# Binding 2-deoxy-D-gluconate 3-dehydrogenase with a minibinder

The starting design is a 66-residue minibinder that lays its third strand alongside a strand of the target, bacterial 2-deoxy-D-gluconate 3-dehydrogenase. All structures and binding effects here are computed, not measured in a laboratory.

Target sequence: MINLSSALGIVGTPNRTPYTASKGAVTQLTRSLCSELAGTGITINAICPGPFLTPMNEEIANTEDGMKFIVGATALKRWGELNEIQGAAIFLASDASSYVTGSMLSVDGGWTAT

Starting binder: MSIELEMIKFEHNFILDIEIHDDDGGVFPFIFVFRAHNREFSEEEAEEIMEKIAEKYIELLEEALQ

Structure prediction before any mutation:
Amino acid sequence: MINLSSALGIVGTPNRTPYTASKGAVTQLTRSLCSELAGTGITINAICPGPFLTPMNEEIANTEDGMKFIVGATALKRWGELNEIQGAAIFLASDASSYVTGSMLSVDGGWTAT
Amino acid sequence: MSIELEMIKFEHNFILDIEIHDDDGGVFPFIFVFRAHNREFSEEEAEEIMEKIAEKYIELLEEALQ
């Protein structure tokens, strides 16, 4: 089991503009590291979690503002559950992903697709 | 804006959790997964990758968020 930080998902109901800038920078770093690691047998990918039902989000998720945010912002119209990110981590941390490198995998219920 | 890093190393994986804290209180986590296929990560490799991320990542994020 991979135990990641307690802030696995986006905290609160933030605007997408500062997130998009941050993701752009992470994308460039991921691609640069992929190139630097070429030929080493190491793959590098990034998981971009969206809004997940974490302890930090639990209170706001039950408010009217939180419900309006999640229904309006995600295609799945719900907060992710923490066990729904573990599969992506397991896949990228295994030999099943041996041809996957330099990629950004959004696990966000369609948040950034809209 | 601030950037927090947390690293977990396993025999074949190096996982780095990065949190970007926006001035308006937004927190945007990203999870880097490094997988060494058909071999193990050395401690020195993990440290070198971490140093590159700390040097390049902060600079790239600051430029992207200006």

Binder Ile31, Val33 and Arg35 form backbone hydrogen bonds with target Ile47, Asn45 and Thr43. Binder Phe30, Phe32 and Phe34, along with the binder's helix, rest against the target helix carrying Ser22, Val26 and Leu33. Each step mutates the working design, the best binder so far.

## Step 1

Would G26N, F30Y and Y57L likely compromise the binder's hold on the target?

Result: Unlikely; the predicted hold tightens, and all three enter the working design. Binder Leu57 keeps tyrosine's contacts with target Val26 and Leu29 and adds Ala25. Binder Tyr30 trades target Tyr19 for hydrogen bonds to Ser22 and the Lys23 backbone, while binder Asn26 makes no lasting contact. No single mutation can take the credit.

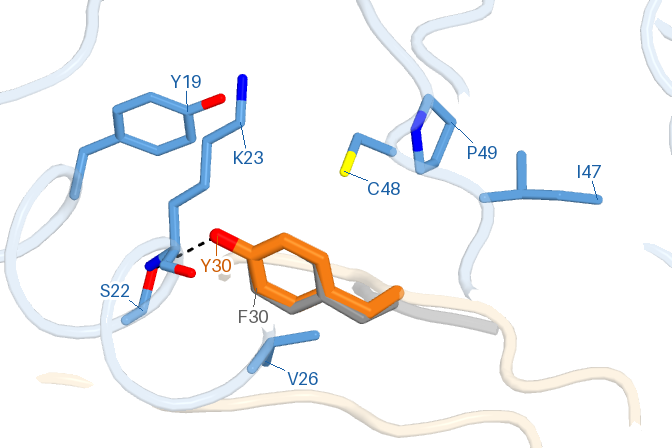
F30Y beside target Tyr19, Ser22 and Lys23, with the old side chain gray, the new one orange and target residues blue. Dashes in these pictures mark polar contacts in a single prediction; the text counts only contacts that most of the models share.

## Step 2

Do I20W and I31W weaken the modelled interaction?

Result: Yes, it is predicted to weaken, and both are dropped. Binder Trp20 adds target Ala25, and binder Trp31 reaches beyond target Ile47 to Leu4, Ala7 and Ile85. Added contact does not explain a loss, though the large rings may fit awkwardly.

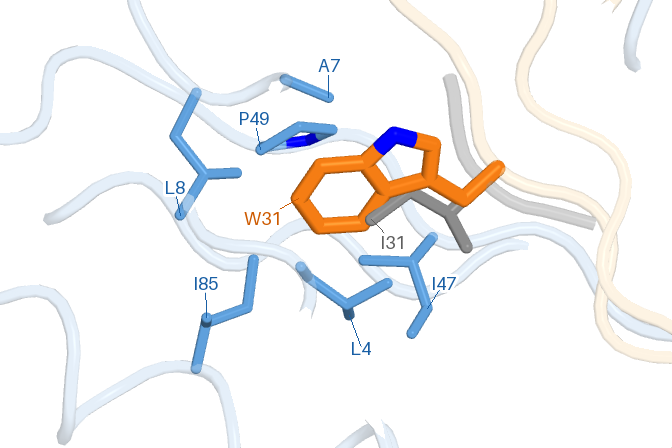
I31W among target Leu4, Ala7, Ile47 and Ile85.

## Step 3

Is the effect of F28Y and Y30F on predicted affinity positive, negative, or null?

Result: Positive, and both are kept. Binder Tyr28 leaves target Ser22 but gains Pro14 and a hydrogen bond to the Asn15 backbone. Binder Phe30 gives up tyrosine's hydrogen bonds and recovers target Tyr19. Either change could be responsible.

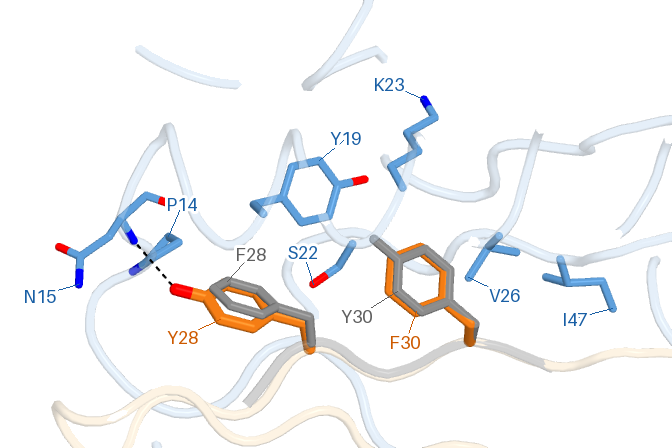
Y30F and F28Y with target Pro14, Asn15, Tyr19 and Ser22.

## Step 4

Would P29V, F34Y and L57I likely compromise the hold?

Result: Yes, a large loss is predicted, so none is kept. Binder Val29 exchanges target Leu8 and Ile10 for Val11. Binder Tyr34 loses target Leu33, and binder Ile57 loses target Ala25, suggesting poorer nonpolar packing along the target helix.

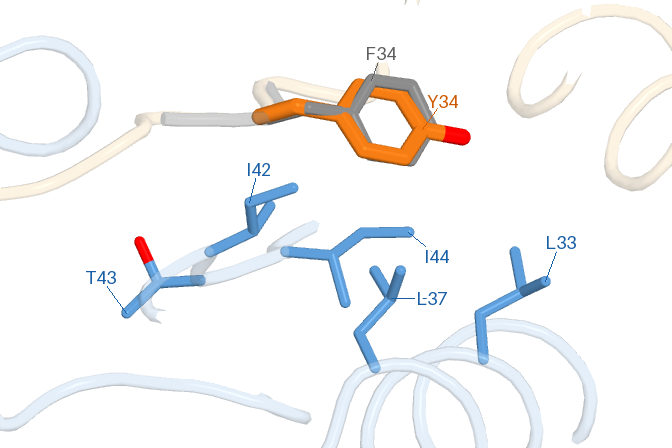
F34Y near target Leu33, Leu37, Ile42 and Ile44.

## Step 5

Do P29L and R39Y weaken the computed interaction?

Result: Yes, weaker binding is expected, and the working design stands. Binder Leu29 trades target Ile10 for Leu4 and Pro49. Binder Tyr39 still meets target Ile42 but lacks arginine's hydrogen bond to the Thr40 backbone. Losing that bond, or proline's rigidity, may be the cost.

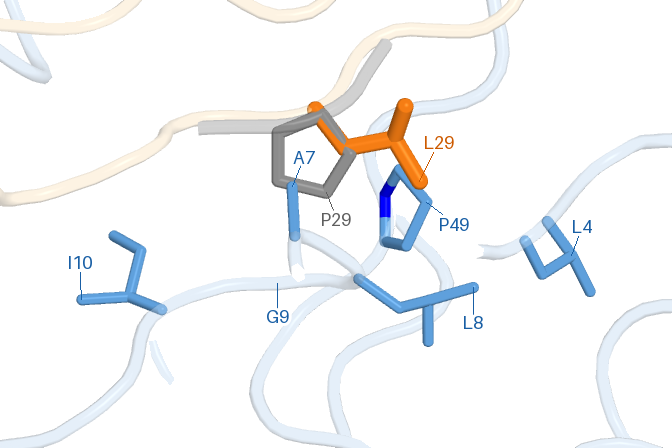
P29L near target Leu4, Leu8, Ile10 and Pro49.

## Step 6

Is the effect of Y28I and A36V on computed affinity positive, negative, or null?

Result: Positive, and both carry forward. Binder Ile28 gives up target Pro14 and Asn15 but keeps Pro18 and Tyr19 and adds Ser22. Binder Val36 settles against target Ile42, which alanine only grazes. Both new side chains are beta-branched, a shape that suits strands and may help here.

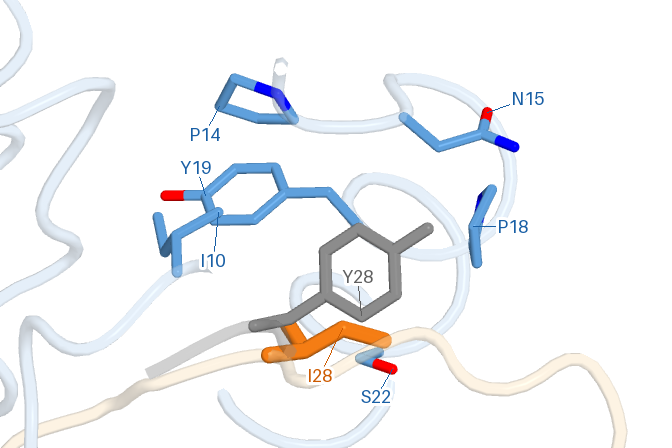
Y28I with target Pro14, Asn15, Pro18, Tyr19 and Ser22.

## Step 7

Would R35V and N38E likely loosen the binder's grip?

Result: Yes, the predicted grip loosens, and neither stays. Binder Val35 preserves strand pairing with target Thr43 but cannot replace arginine's salt bridge to Asp95. Binder Glu38 loses asparagine's hydrogen bonds to target Thr40 and Gly41 and sits near Asp95, where like charges may repel.

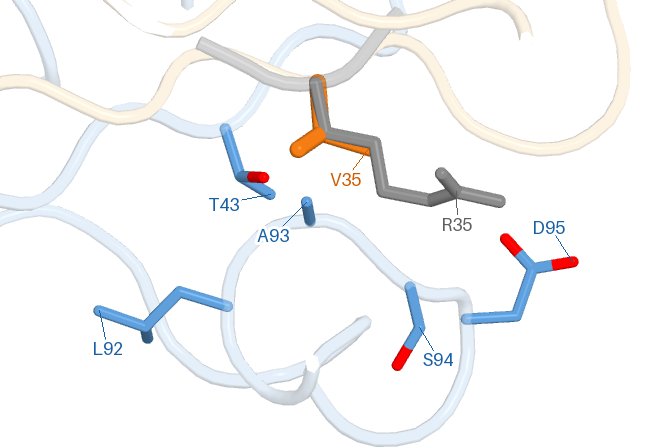
R35V beside target Thr43, Ala93 and Asp95.

## Step 8

Do F30Y and E51N weaken the modelled interaction?

Result: Yes, it is predicted to weaken, so both are discarded. Binder Tyr30 again bonds to target Ser22 and Lys23 at the expense of Tyr19. Binder position 51 has no stable target contact before or after, making the tyrosine the likelier cause.

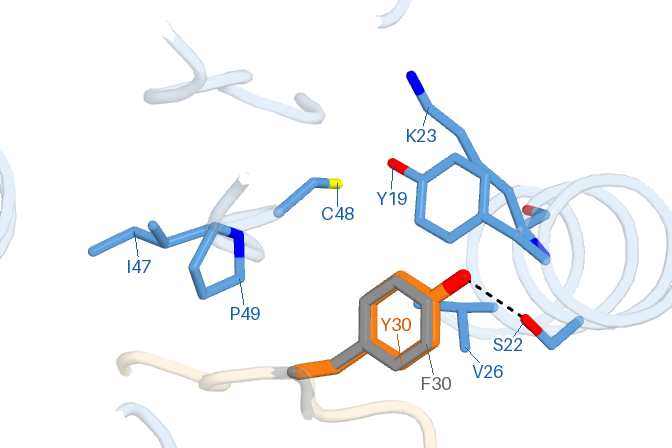
F30Y among target Tyr19, Ser22, Lys23 and Val26.

## Step 9

Is the effect of P29L, F30Y and F34H on predicted affinity positive, negative, or null?

Result: Strongly negative, and the working design stands. Binder Leu29 loses target Ala7, and binder Tyr30 repeats its trade of packing for hydrogen bonds. Binder His34 keeps target Ile44 but loses Leu37 and Ile42; a smaller, more polar ring plausibly suits that greasy patch less well.

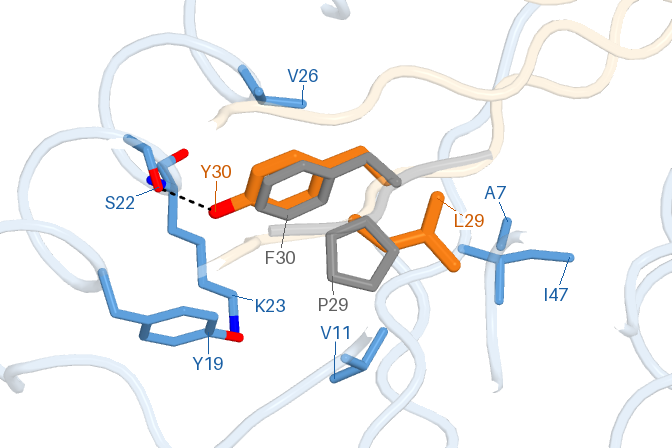
F30Y and P29L with target Ala7, Tyr19, Ser22 and Lys23.

## Step 10

Would D17E and F30Y likely compromise the hold?

Result: Yes, the computed hold slackens, and neither is kept. Binder Asp17 hydrogen-bonds to target Ser6 and touches Ala7, whereas the longer glutamate merely brushes target Leu4. Binder Tyr30 again loses target Tyr19, so both mutations may contribute.

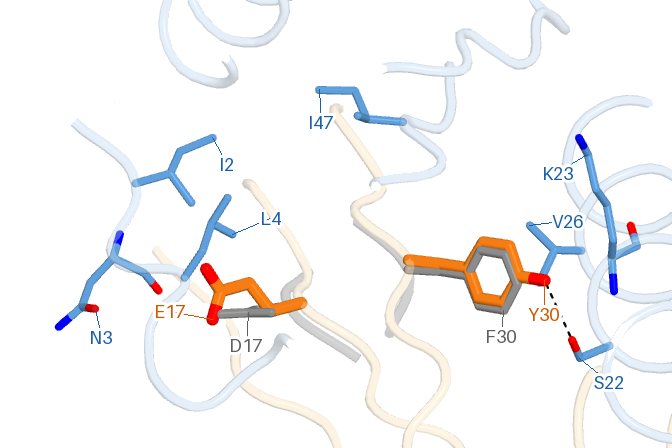
F30Y and D17E with target Leu4, Ser22 and Lys23.

## Step 11

Do I28V, I31L and L65H weaken the modelled interaction?

Result: Yes, it is predicted to weaken sharply, and all are dropped. Binder Val28 and Leu31 keep their predecessors' partners, but His65 loses leucine's contact with target Ala25. Elsewhere, binder Phe34 slips off target Leu37 and Ile42. Reduced nonpolar packing may explain the loss, though no mutation is isolated.

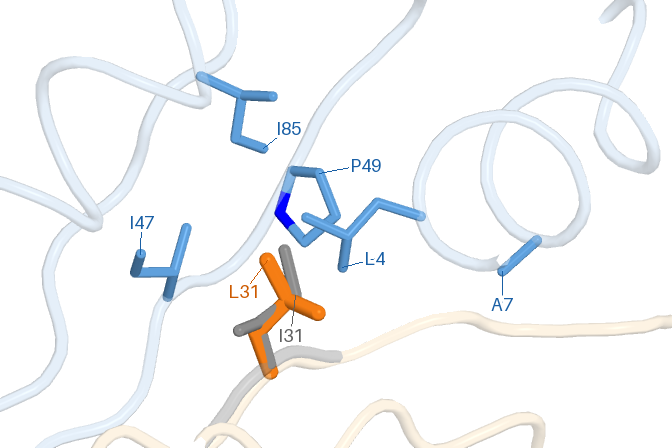
I31L beside target Leu4 and Ile47.

## Step 12

Is the effect of F30Y and L61I on expected affinity positive, negative, or null?

Result: Negative, so neither carries forward. Binder Leu61 covers target Ala25, Val26 and Leu29, while isoleucine shifts to Ala21 and Ser22, a less hydrophobic surface. Binder Tyr30 once more gains hydrogen bonds and loses target Tyr19. Either exchange could be unfavorable.

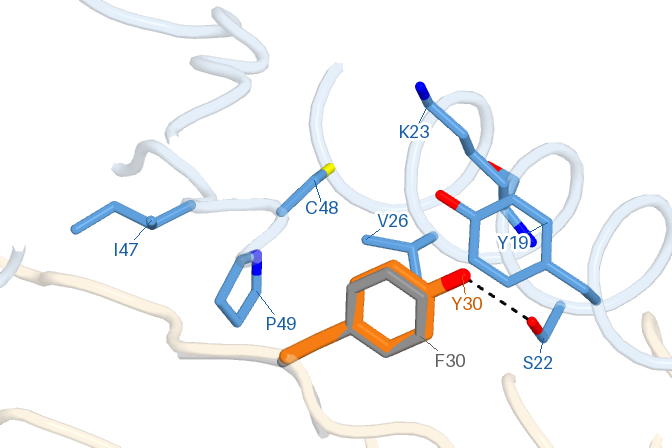
F30Y near target Tyr19, Ser22, Lys23 and Cys48.

## Step 13

Would D17E and K52Y likely loosen the binder's hold?

Result: Yes, a looser hold is predicted, and both are set aside. Binder Tyr52 reaches target Leu29 and Leu33, where lysine has no consistent partner. Binder Glu17 touches target Leu4 but again forfeits the Ser6 hydrogen bond, which may outweigh the new packing.

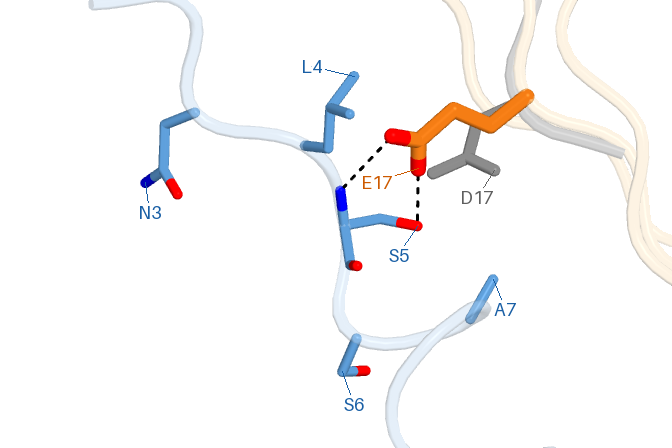
D17E beside target Leu4, Ser6 and Ala7.

## Step 14

Do I15L and K56R weaken the computed interaction?

Result: No, the predicted interaction is essentially unaffected, and the working design stays unchanged. Binder Leu15 rests on target Ile2 as isoleucine does, and binder Arg56 preserves lysine's salt bridge to target Glu36. Similar chemistry appears to do the same job.

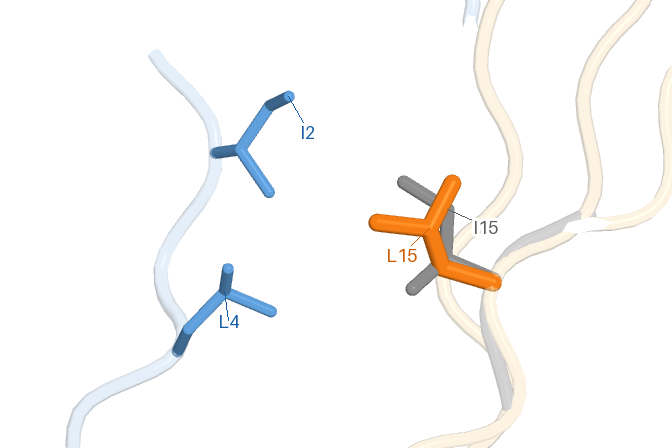
I15L beside target Ile2 and Leu4.

## Step 15

Is the effect of I28S, L61Y and L65M on modelled affinity positive, negative, or null?

Result: Negative by a wide margin, and none is kept. The binder's small, polar Ser28 retains target Tyr19 but loses Pro18 and Ser22. Binder Tyr61 moves from target Ala25, Val26 and Leu29 to Ala21 and Ser22, and binder Met65 leaves target Ala25. Together they probably cover the target helix less well.

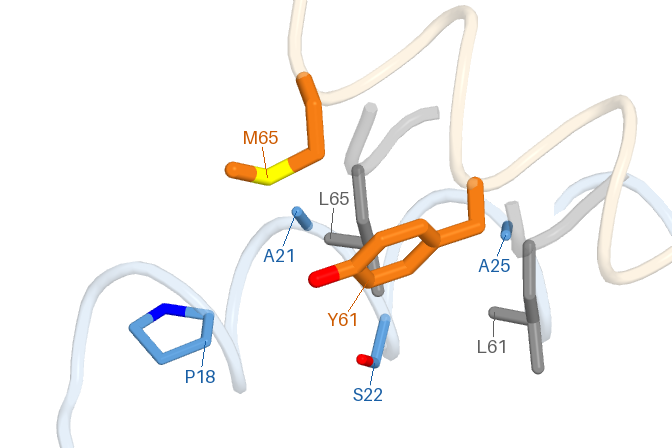
L61Y and L65M near target Ala21, Ser22 and Ala25, with the old binder laid onto the new pose.

## Step 16

Would F10L and A54I likely compromise the hold?

Result: Yes, the predicted hold suffers greatly, and both are dropped. Binder Phe10 only skims target Ile2 and Ala93, Leu10 has no stable target contact, and position 54 has none either way. These contacts do not explain the result. The binder's own packing may shift, since its Asn38 loses target Thr40 and Gly41 and its Ile53 loses target Leu37.

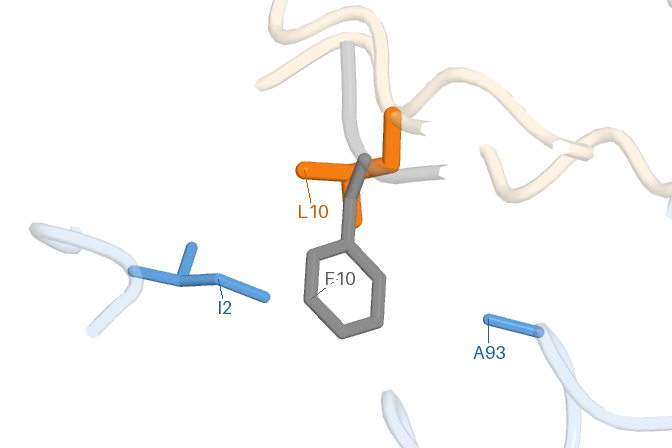
F10L near target Ile2 and Ala93.

## What the target wants from a binder

The best design comes from step 6 and is predicted to bind far better than the start, with a confidently modelled interface. Its net mutations are G26N, F28I, A36V and Y57L.

Final binder: MSIELEMIKFEHNFILDIEIHDDDGNVIPFIFVFRVHNREFSEEEAEEIMEKIAEKLIELLEEALQ

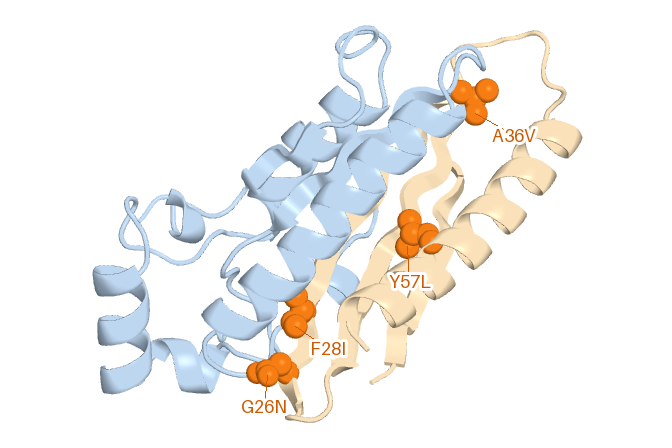
The whole final complex, with the target pale blue, the binder pale orange and side chains that differ from the start as orange spheres.

The predictions favor a binder strand paired with the target through positions 31, 33 and 35 and lined with nonpolar side chains. Binder Ile28 and Phe30 cover target Tyr19 and Ser22, binder Ile31 meets target Leu4 and Ile47, and binder Phe34 and Val36 cover the patch around target Ile42. On the binder helix, leucines at 61 and 65 suit the surface around target Ala25.

Around this core, the favored design keeps binder Asp17 for target Ser6, binder Arg35 for target Asp95, and binder Asn38 for target Thr40 and Gly41. Lysine or arginine at binder position 56 can serve target Glu36.

Because mutations come in groups, what to avoid is an inference. The predictions lean against replacing binder Pro29, lengthening Asp17, placing tryptophan or leucine at 31, adding polarity at 34 or 65, and assuming that positions with little target contact are free to change. They also favor phenylalanine over tyrosine at 30: tyrosine accompanies an early gain, but the step removing it improves the design and every step restoring it fares worse, despite its hydrogen bonds.